Researcher: The target is the DUF6680 domain-containing protein from Roseobacteraceae, and the binder is a nanobody. The site is awkward: small nonpolar side chains lie along its helices, with acids and bases crowded around them and a polar loop alongside. A binder has to cover the greasy surface without leaving charges unpaired or facing their own kind. Numbering simply counts along each chain as shown, not by an antibody scheme.
Target sequence: MALESYFTIAAVLLSPLLAVQATKFLEKSAEKRSRRIAVYRTLMATRAQRLSPAHVEALNSIDLEFTDHGDKAIREAWKALLAHFSDRSYPENQKEQWVIRHIDLLVELLFEMGKRMGFEFDKTHIRTGIYSPQAFGDMEEEQAIVRRGVVEVLLGKRAVPIRIMQETHDDQNL
Starting nanobody: QVQLVESGGGLVQVGGSLRLSCVVSGSVSSGGLMGWYRQAPGKRREMVADIFKSTLIYYAGSVKGRFTISRDNAKKTSYLQMNNVKPEDTGVYYCRLYDDGDYWGQGTQVTVSS

Here is the predicted structure of the unmutated complex.
């Protein structure tokens, strides 16, 4: 019995099976990479609008999409950011420090994600390389003041002053 | 079971120095966020300093330039070096580790005398 005949028969029987398995593996890996890049892209695009639903949803996807052994640095950075979100110990005179720390932890997370995804952005680029026009910041501040003012009125903590004005017919003739 | 044990607290004179240590025992990753917090009587607990990856460090404005946080990941230990202490630094100092859970020590008293 020729040994070559056994190898030929095995190759003919196994080759289609291996091809199907290789195709499934490659497709599954590409889908996984696409989902991971989508999370990263969303976080980078929204890093100046950290309260947007898209940003929050992408952060909450990290535990689902970054579970590999090589993603440990990403998970650690996300846990540090989570710890910061739950930190209620900043007094009123340290609220700016809370925001600064939030931004720095987010930059660290994005740096680790970018490095893992094959992007070479440094932390300075991540921090400063985004367009955020002053008008958007002014609008967000104005909206926050309005929301707080309305809540205070509805809760009875702030009054709305009114002034009753009356015109007389004398103003029209003289 | 994860436990945090603070040490190094005690009485220190104004302008003096004190070094706090926090040793973590149990099964934890080496990459968690470690921090120091303090609480004076009748006040809310406040952040003093924290450290992530031995290099990402934050200080409260009231202690910046006077206190230094560090960590030794091999020993699972966080340090708070308190220099030029002031009476307002008096309080109970707590070690925090945030990793797979949020862990706190029992606290160590620091008292600054004039």
């Amino acid at each position: 019995m020729a040994l070559e005949s056994y190898f030929t028969i095995a190759a003919v029987l196994l080759s289609p099976l291996l091809a199907v398995q290789a195709t499934k593996f490659l497709e599954k890996s590409a889908e996984k990479r696409s989902r991971r890049i989508a999370v990263y892209r969303t976080l980078m695009a929204t890093r100046a609008q950290r309260l947007s639903p898209a940003h929050v949803e992408a952060l909450n996807s990290i535990d689902l999409e970054f579970t590999d052994h090589g993603d440990k640095a990403i998970r650690e950075a996300w846990k540090a950011l989570l710890a910061h979100f739950s930190d209620r110990s900043y007094p009123e005179n340290q609220k700016e420090q809370w925001v600064i720390r939030h931004i720095d932890l987010l930059v660290e997370l994005l740096f680790e994600m970018g490095k893992r995804m094959g992007f070479e952005f440094d932390k300075t680029h991540i921090r400063t390389g985004i367009y955020s026009p002053q008008a958007f910041g002014d609008m967000e501040e104005e909206q926050a003041i309005v929301r707080r003012g309305v809540v205070e009125v509805l809760l009875g903590k702030r009054a709305v002053p009114i002034r009753i004005m009356q015109e007389t017919h004398d103003d029209q003739n003289l | 079971q994860v436990q945090l044990v603070e040490s190094g607290g005690g009485l220190v004179q104004v302008g003096g120095s004190l070094r706090l240590s926090c040793v973590v025992s149990g099964s934890v990753s080496s990459g968690g966020l470690m921090g120091w917090y303090r609480q004076a009587p009748g006040k809310r607990r406040e952040m003093v300093a924290d450290i992530f990856k031995s290099t990402l460090i934050y200080y409260a404005g009231s202690v910046k330039g006077r206190f230094t946080i560090s960590r030794d990941n091999a020993k699972k230990t966080s340090y708070l070096q308190m220099n030029n202490v002031k009476p307002e630094d008096t309080g109970v100092y707590y070690c925090r580790l945030y990793d797979d859970g949020d862990y706190w020590g029992q606290g160590t008293q620091v008292t600054v005398s004039s």

Modeller: On the target, A77, A80, L82, A83 and L105 supply nonpolar surface. Around them sit the acids E76, D87, D104, E108 and E112 and the bases K79 and R101, while S89 and Y90 belong to the loop. All of what follows, structures and outcomes alike, is computed: each effect is a structure prediction model's scoring of the interface, and no experiment has confirmed any of it.

Researcher: Start with L56Y, in CDR2. The parent's L56 lies against the target's E108. I can only afford variants that improve binding, so does this mutation qualify?

Modeller: It doesn't; predicted binding goes down, and the parent stays as it is. L56 rests its nonpolar side chain on E108, but with Y56 the model no longer settles on a confident placement of the binder. A likely reason is bulk, since an aromatic ring asks for much more room than leucine.

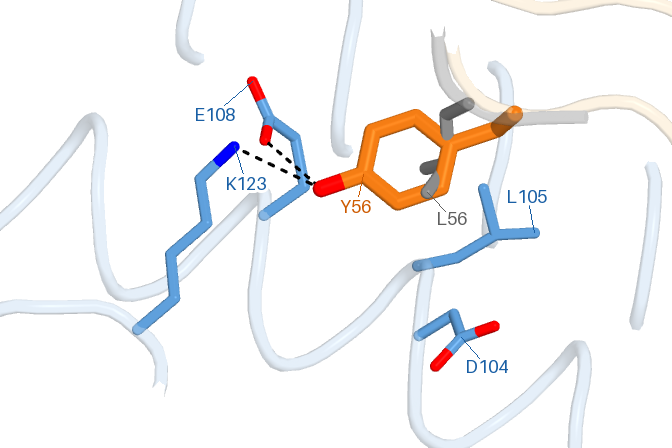
L56Y beside target residues D104, L105, E108 and K123, with the old side chain in gray, the new one in orange and the target in blue. Here and below, any dashes link polar atoms that lie close in one sampled model; only those that persist from model to model count as bonds in the text.

Researcher: Now CDR3. Y98 covers the target's K79, L82 and A83. Which direction does binding move with Y98D?

Modeller: Downward, by the prediction, so Y98 stays. The tyrosine ring spreads over L82, A83 and the K79 side chain; the aspartate design has no trustworthy pose. A short, charged side chain probably can't replace the nonpolar cover the ring gives L82 and A83, even with a lysine nearby.

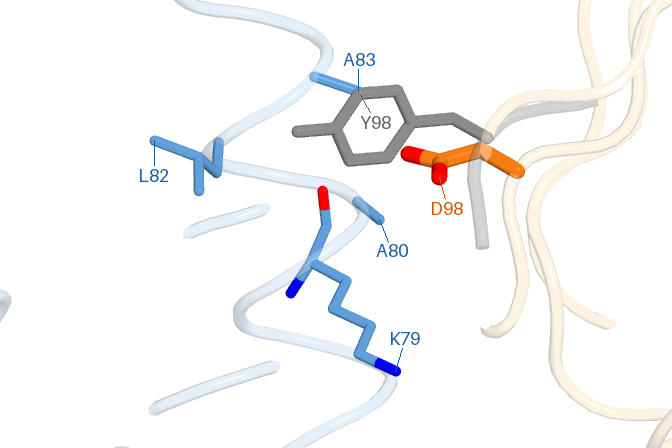
Y98D beside target residues K79, A80, L82 and A83.

Researcher: L33 in CDR1 touches only the target's A80. Does L33M weaken or strengthen the binder's grip?

Modeller: It strengthens it, in the model's estimate, and M33 is carried into the parent. L33 meets A80 alone, whereas M33 reaches A80, R101 and L105. F52 gives up its contact with E108 in exchange. Methionine is longer and more flexible than leucine while still nonpolar, which plausibly lets it cover more of this surface.

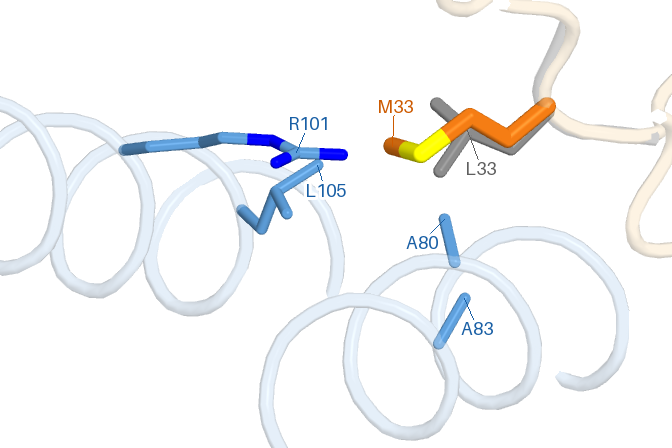
L33M beside target residues A80, A83, R101 and L105.

Researcher: S29, also in CDR1, sits at the edge, only grazing the target's K72 and E76. Does S29E hurt or help?

Modeller: Neither; predicted binding is about the same, and the parent keeps S29. The serine has little contact to lose. The glutamate comes close to E76, acid against acid, which is unfavorable in principle. At such a loosely engaged position, that probably costs little.

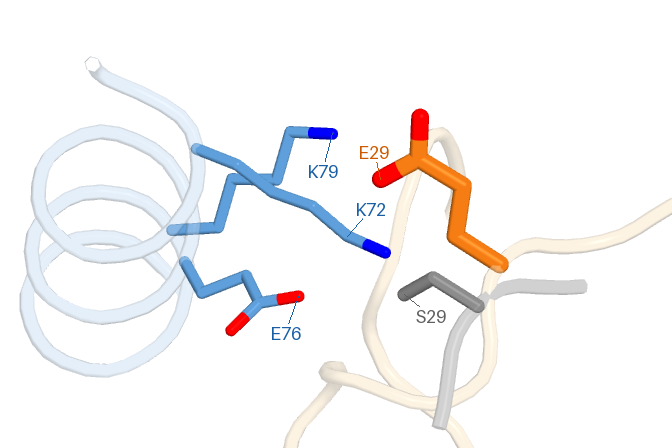
S29E beside target residues K72, E76 and K79.

Researcher: R96 in CDR3 forms a salt bridge with the target's D87. Is R96I a neutral change as far as binding goes?

Modeller: Yes, the prediction calls it neutral, and R96 remains in the parent. The salt bridge disappears and I96 finds no steady partner on the target. Elsewhere, S29 now rests on K72, F52 on E108 and L56 on D104, while M33 loses R101 and Y37 loses S89. The binder's D50 also no longer crowds D87, a fellow acid. These small shifts may together offset the lost charge pair, though the contacts don't prove it.

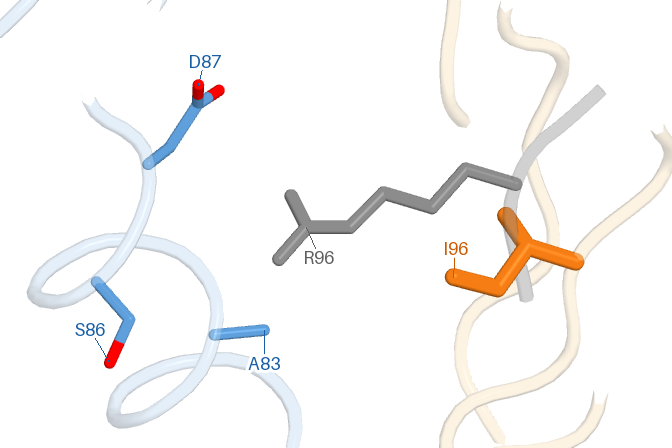
R96I beside target residues A83, S86 and D87.

Researcher: Back to the edge, with a greasy side chain this time. Does S29L give the binder better affinity than the parent has?

Modeller: No, about equal affinity is predicted, so S29 stays. The serine only skims K72 and E76, and the leucine only skims K72. Added nonpolar bulk can't contribute much where it finds so little to cover.

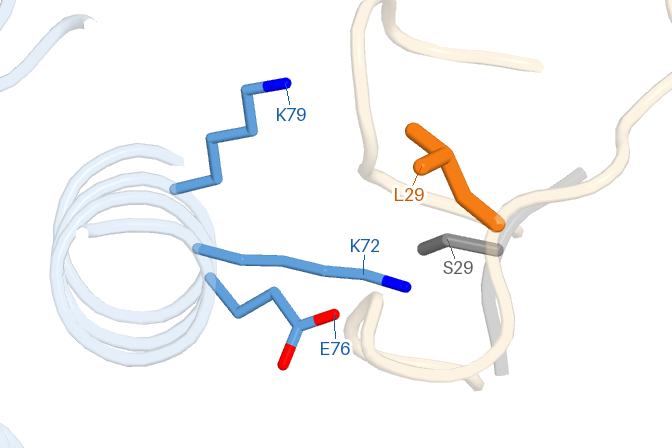
S29L beside target residues K72, E76 and K79.

Researcher: Position 56 again, with a flexible nonpolar side chain: L56M. Does it earn a place in the budget?

Modeller: It doesn't; binding is predicted to be flat, and L56 is kept. M56 touches more than leucine does, adding D104 and L105 to E108. But M33 loses R101, and R96 loses its salt bridge with D87. The likely reading is that the local gain is paid for elsewhere.

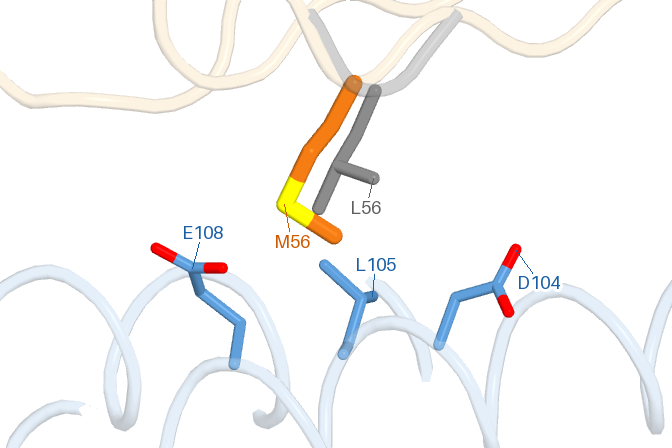
L56M beside target residues D104, L105 and E108.

Researcher: D50 in CDR2 faces both ways: it forms a salt bridge with the target's R101 but sits close to the acid D87. Which way does D50Y push binding?

Modeller: Downward, according to the model, so the parent keeps D50. The aspartate's pairing with R101 is gone, and no confident placement replaces it. Tyrosine is far larger than aspartate, so crowding is a reasonable suspect.

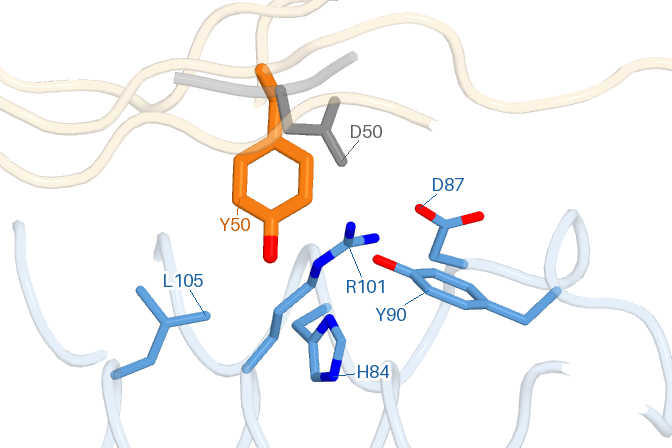
D50Y beside target residues H84, D87, Y90, R101 and L105.

Researcher: D50N keeps the size and drops the charge. Is the grip weakened or strengthened?

Modeller: Strengthened, by the prediction, and N50 joins M33 in the parent. The salt bridge with R101 gives way to hydrogen bonds with R101 and Y90. Around it, L56 gains a backbone hydrogen bond to R101, R96 gains one to the backbone of A83, and M33 trades R101 for A83. The probable benefit is that a neutral amide still satisfies R101 without setting a negative charge near D87.

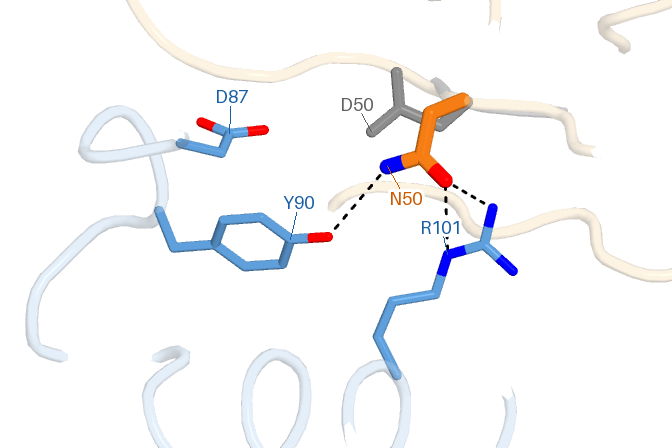
D50N beside target residues D87, Y90 and R101.

Researcher: In this parent, L56 lies on E108 and its backbone bonds to R101. Does L56S hurt or help?

Modeller: It helps, as modelled, and S56 is carried forward. The backbone hydrogen bond to R101 and the contact with E108 both survive, and the serine side chain adds its own hydrogen bond to R101. F52 regains E108 and Y58 reaches Q97, while K53 no longer rests on E108 and R96 loses its bond to the backbone of A83. A small hydroxyl probably suits a spot between a base and an acid better than a greasy side chain does.

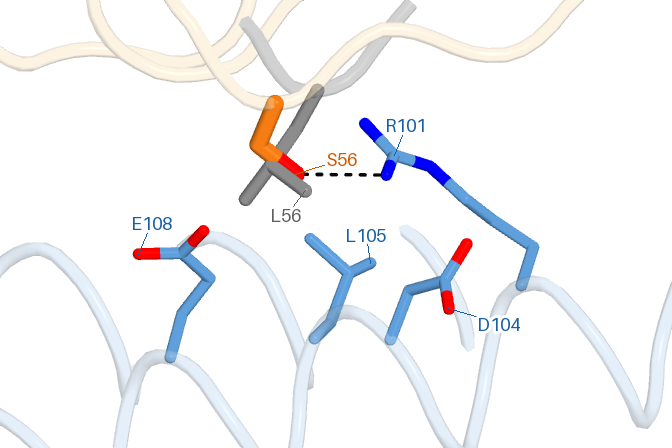
L56S beside target residues R101, D104, L105 and E108.

Researcher: Y58 in CDR2 now covers the target's Y90, Q97, I100 and R101. Is Y58R neutral for binding?

Modeller: No, it's detrimental, and the predicted loss is large. Y58 stays. R58 does find partners, with a salt bridge to D87 and hydrogen bonds to S89 and Y90, but it leaves Q97, I100 and R101, and the whole pose shifts. M33 loses L105, Y37 loses D87, and the binder's D99 ends up near E76, acid to acid. Arginine's positive charge is a likely culprit, being poorly suited to a place beside R101.

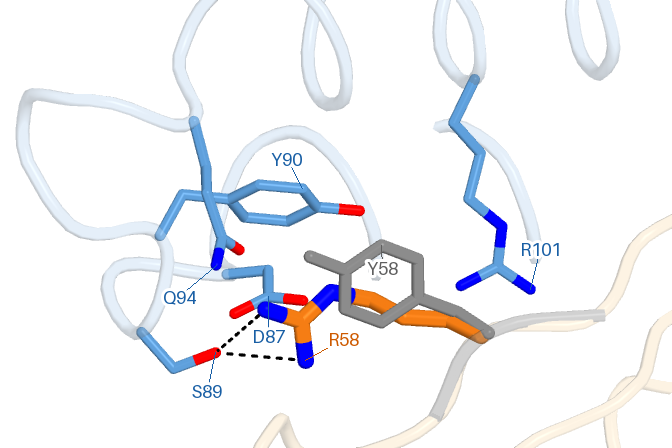
Y58R beside target residues D87, S89, Y90, Q94 and R101, with the old binder laid onto the new pose.

Researcher: Then keep the ring and remove only the hydroxyl. Does Y58F have better affinity for the target than the parent?

Modeller: Yes, better affinity is predicted, and F58 enters the parent. The ring covers the same four residues, Y90, Q97, I100 and R101, so its own contacts don't account for the gain. R96 does recover its hydrogen bond to the backbone of A83. One plausible factor is that Y58 shows no hydrogen bond in this parent, so its hydroxyl may be a polar group buried for nothing.

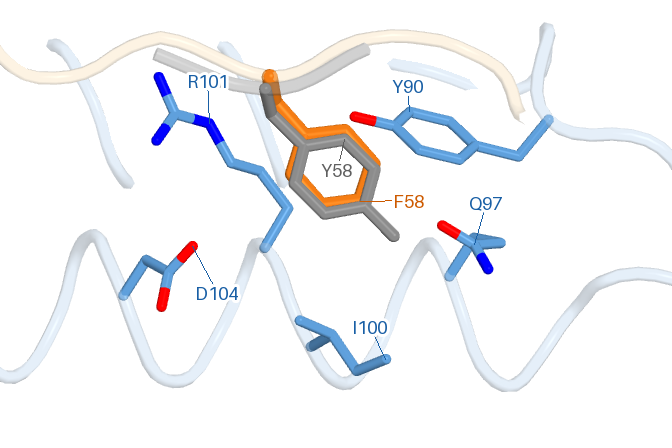
Y58F beside target residues Y90, Q97, I100, R101 and D104.

Researcher: Next door, I57 only brushes the target's R101. Is I57L worth paying for?

Modeller: It isn't; binding is predicted to be flat, and I57 stays. Leucine brushes R101 just as lightly. The two side chains are nonpolar and equal in size, so little should change where there is hardly any contact.

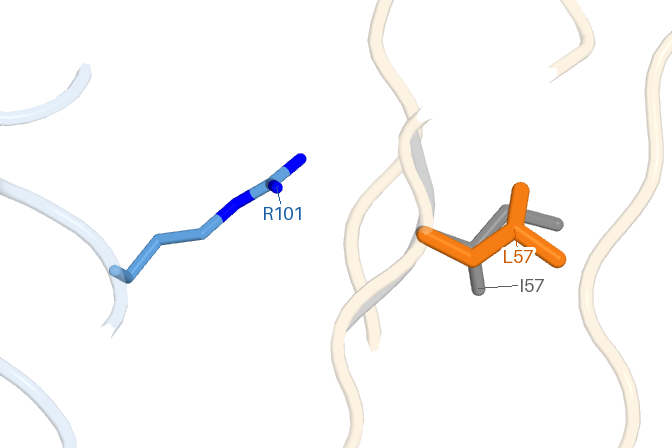
I57L beside target residue R101.

Researcher: F52 in CDR2 lies across the target's E76, A77, A80, L105 and E108. Where does binding go with F52G?

Modeller: Downward, and by a large margin in the prediction, so F52 is retained. Glycine has no side chain to lay over those five residues, and the model finds no confident pose. Losing that much nonpolar cover is the natural explanation.

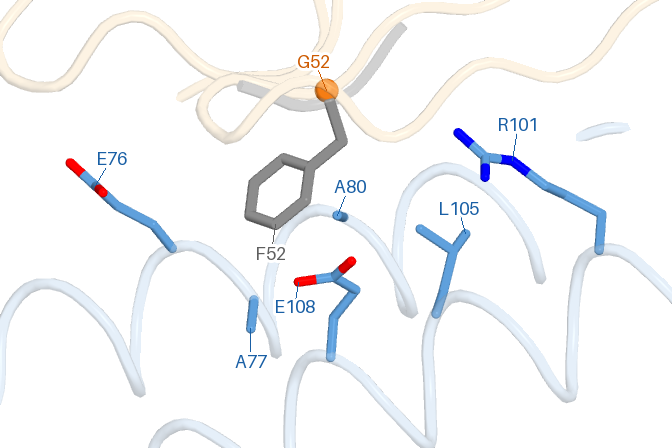
F52G beside target residues E76, A77, A80, R101, L105 and E108, with the variant laid onto the earlier design's pose.

Researcher: M33 now touches the target's A80, A83 and L105. Does M33D weaken the grip or strengthen it?

Modeller: It weakens it, with a large predicted loss, and M33 stays. All three neighbors are nonpolar, and with D33 the confident pose is gone. Burying a charge against alanines and a leucine, with nothing there to pair it, is probably what costs so much.

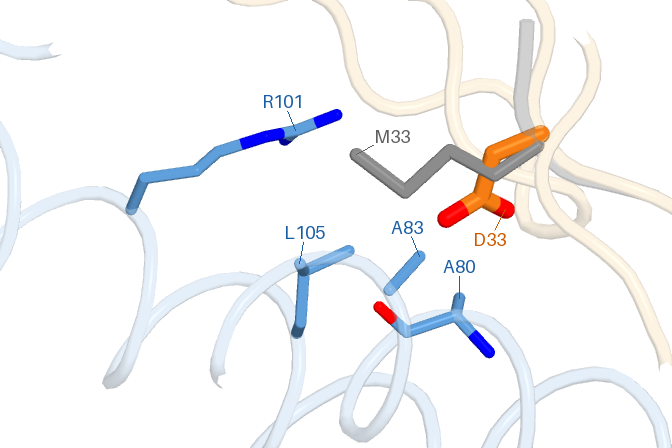
M33D beside target residues A80, A83, R101 and L105.

Researcher: Which design comes out on top overall, and what does it carry?

Modeller: The parent as it now stands, with L33M/D50N/L56S/Y58F. It is predicted to bind far better than the starting nanobody, through a confidently modelled interface.
Final nanobody: QVQLVESGGGLVQVGGSLRLSCVVSGSVSSGGMMGWYRQAPGKRREMVANIFKSTSIFYAGSVKGRFTISRDNAKKTSYLQMNNVKPEDTGVYYCRLYDDGDYWGQGTQVTVSS

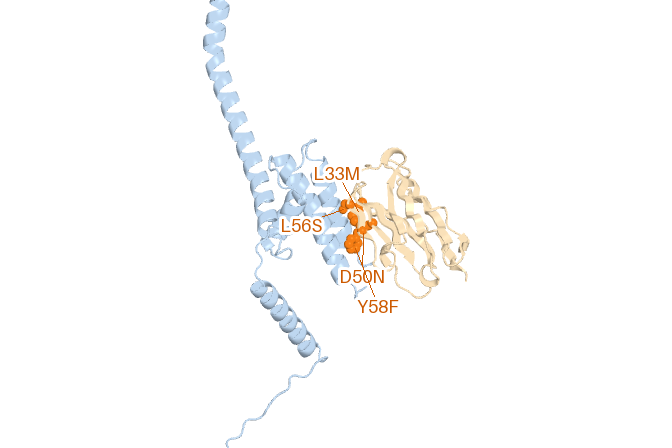
The whole final complex, with the target in pale blue, the binder in pale orange and the side chains that differ from the start as orange spheres.

Researcher: So what does this target want from a binder?

Modeller: The predictions favor nonpolar cover over the helices, with polar groups only where the target can answer them. Position 33 favors a long, flexible nonpolar side chain against A80, A83 and L105; methionine beats leucine, and aspartate fails badly. Position 52 needs a real side chain, and phenylalanine serves; only glycine was tried against it. Position 98 favors an aromatic ring over K79, L82 and A83, rather than an acid.

Near R101 the demands are finer. Position 50 favors a compact, neutral hydrogen-bonding side chain: asparagine beats aspartate, while tyrosine does worse. Position 56 favors a small polar one: serine beats leucine, methionine merely equals leucine, and tyrosine does worse. Position 58 wants a ring without a hydroxyl, and certainly not a positive charge.

Some points stay open. R96 bonds to A83, S86 and D87 in the final model, yet isoleucine did about as well in an earlier parent, so its value is uncertain. K53 pairs with E108 and E112, and D99 with K79, but neither was varied. Positions 29 and 57 tolerated what was tried and offer little leverage. Above all, avoid charges against the alanines and L105, bulky rings at 50 and 56, and the loss of the broad side chain at 52.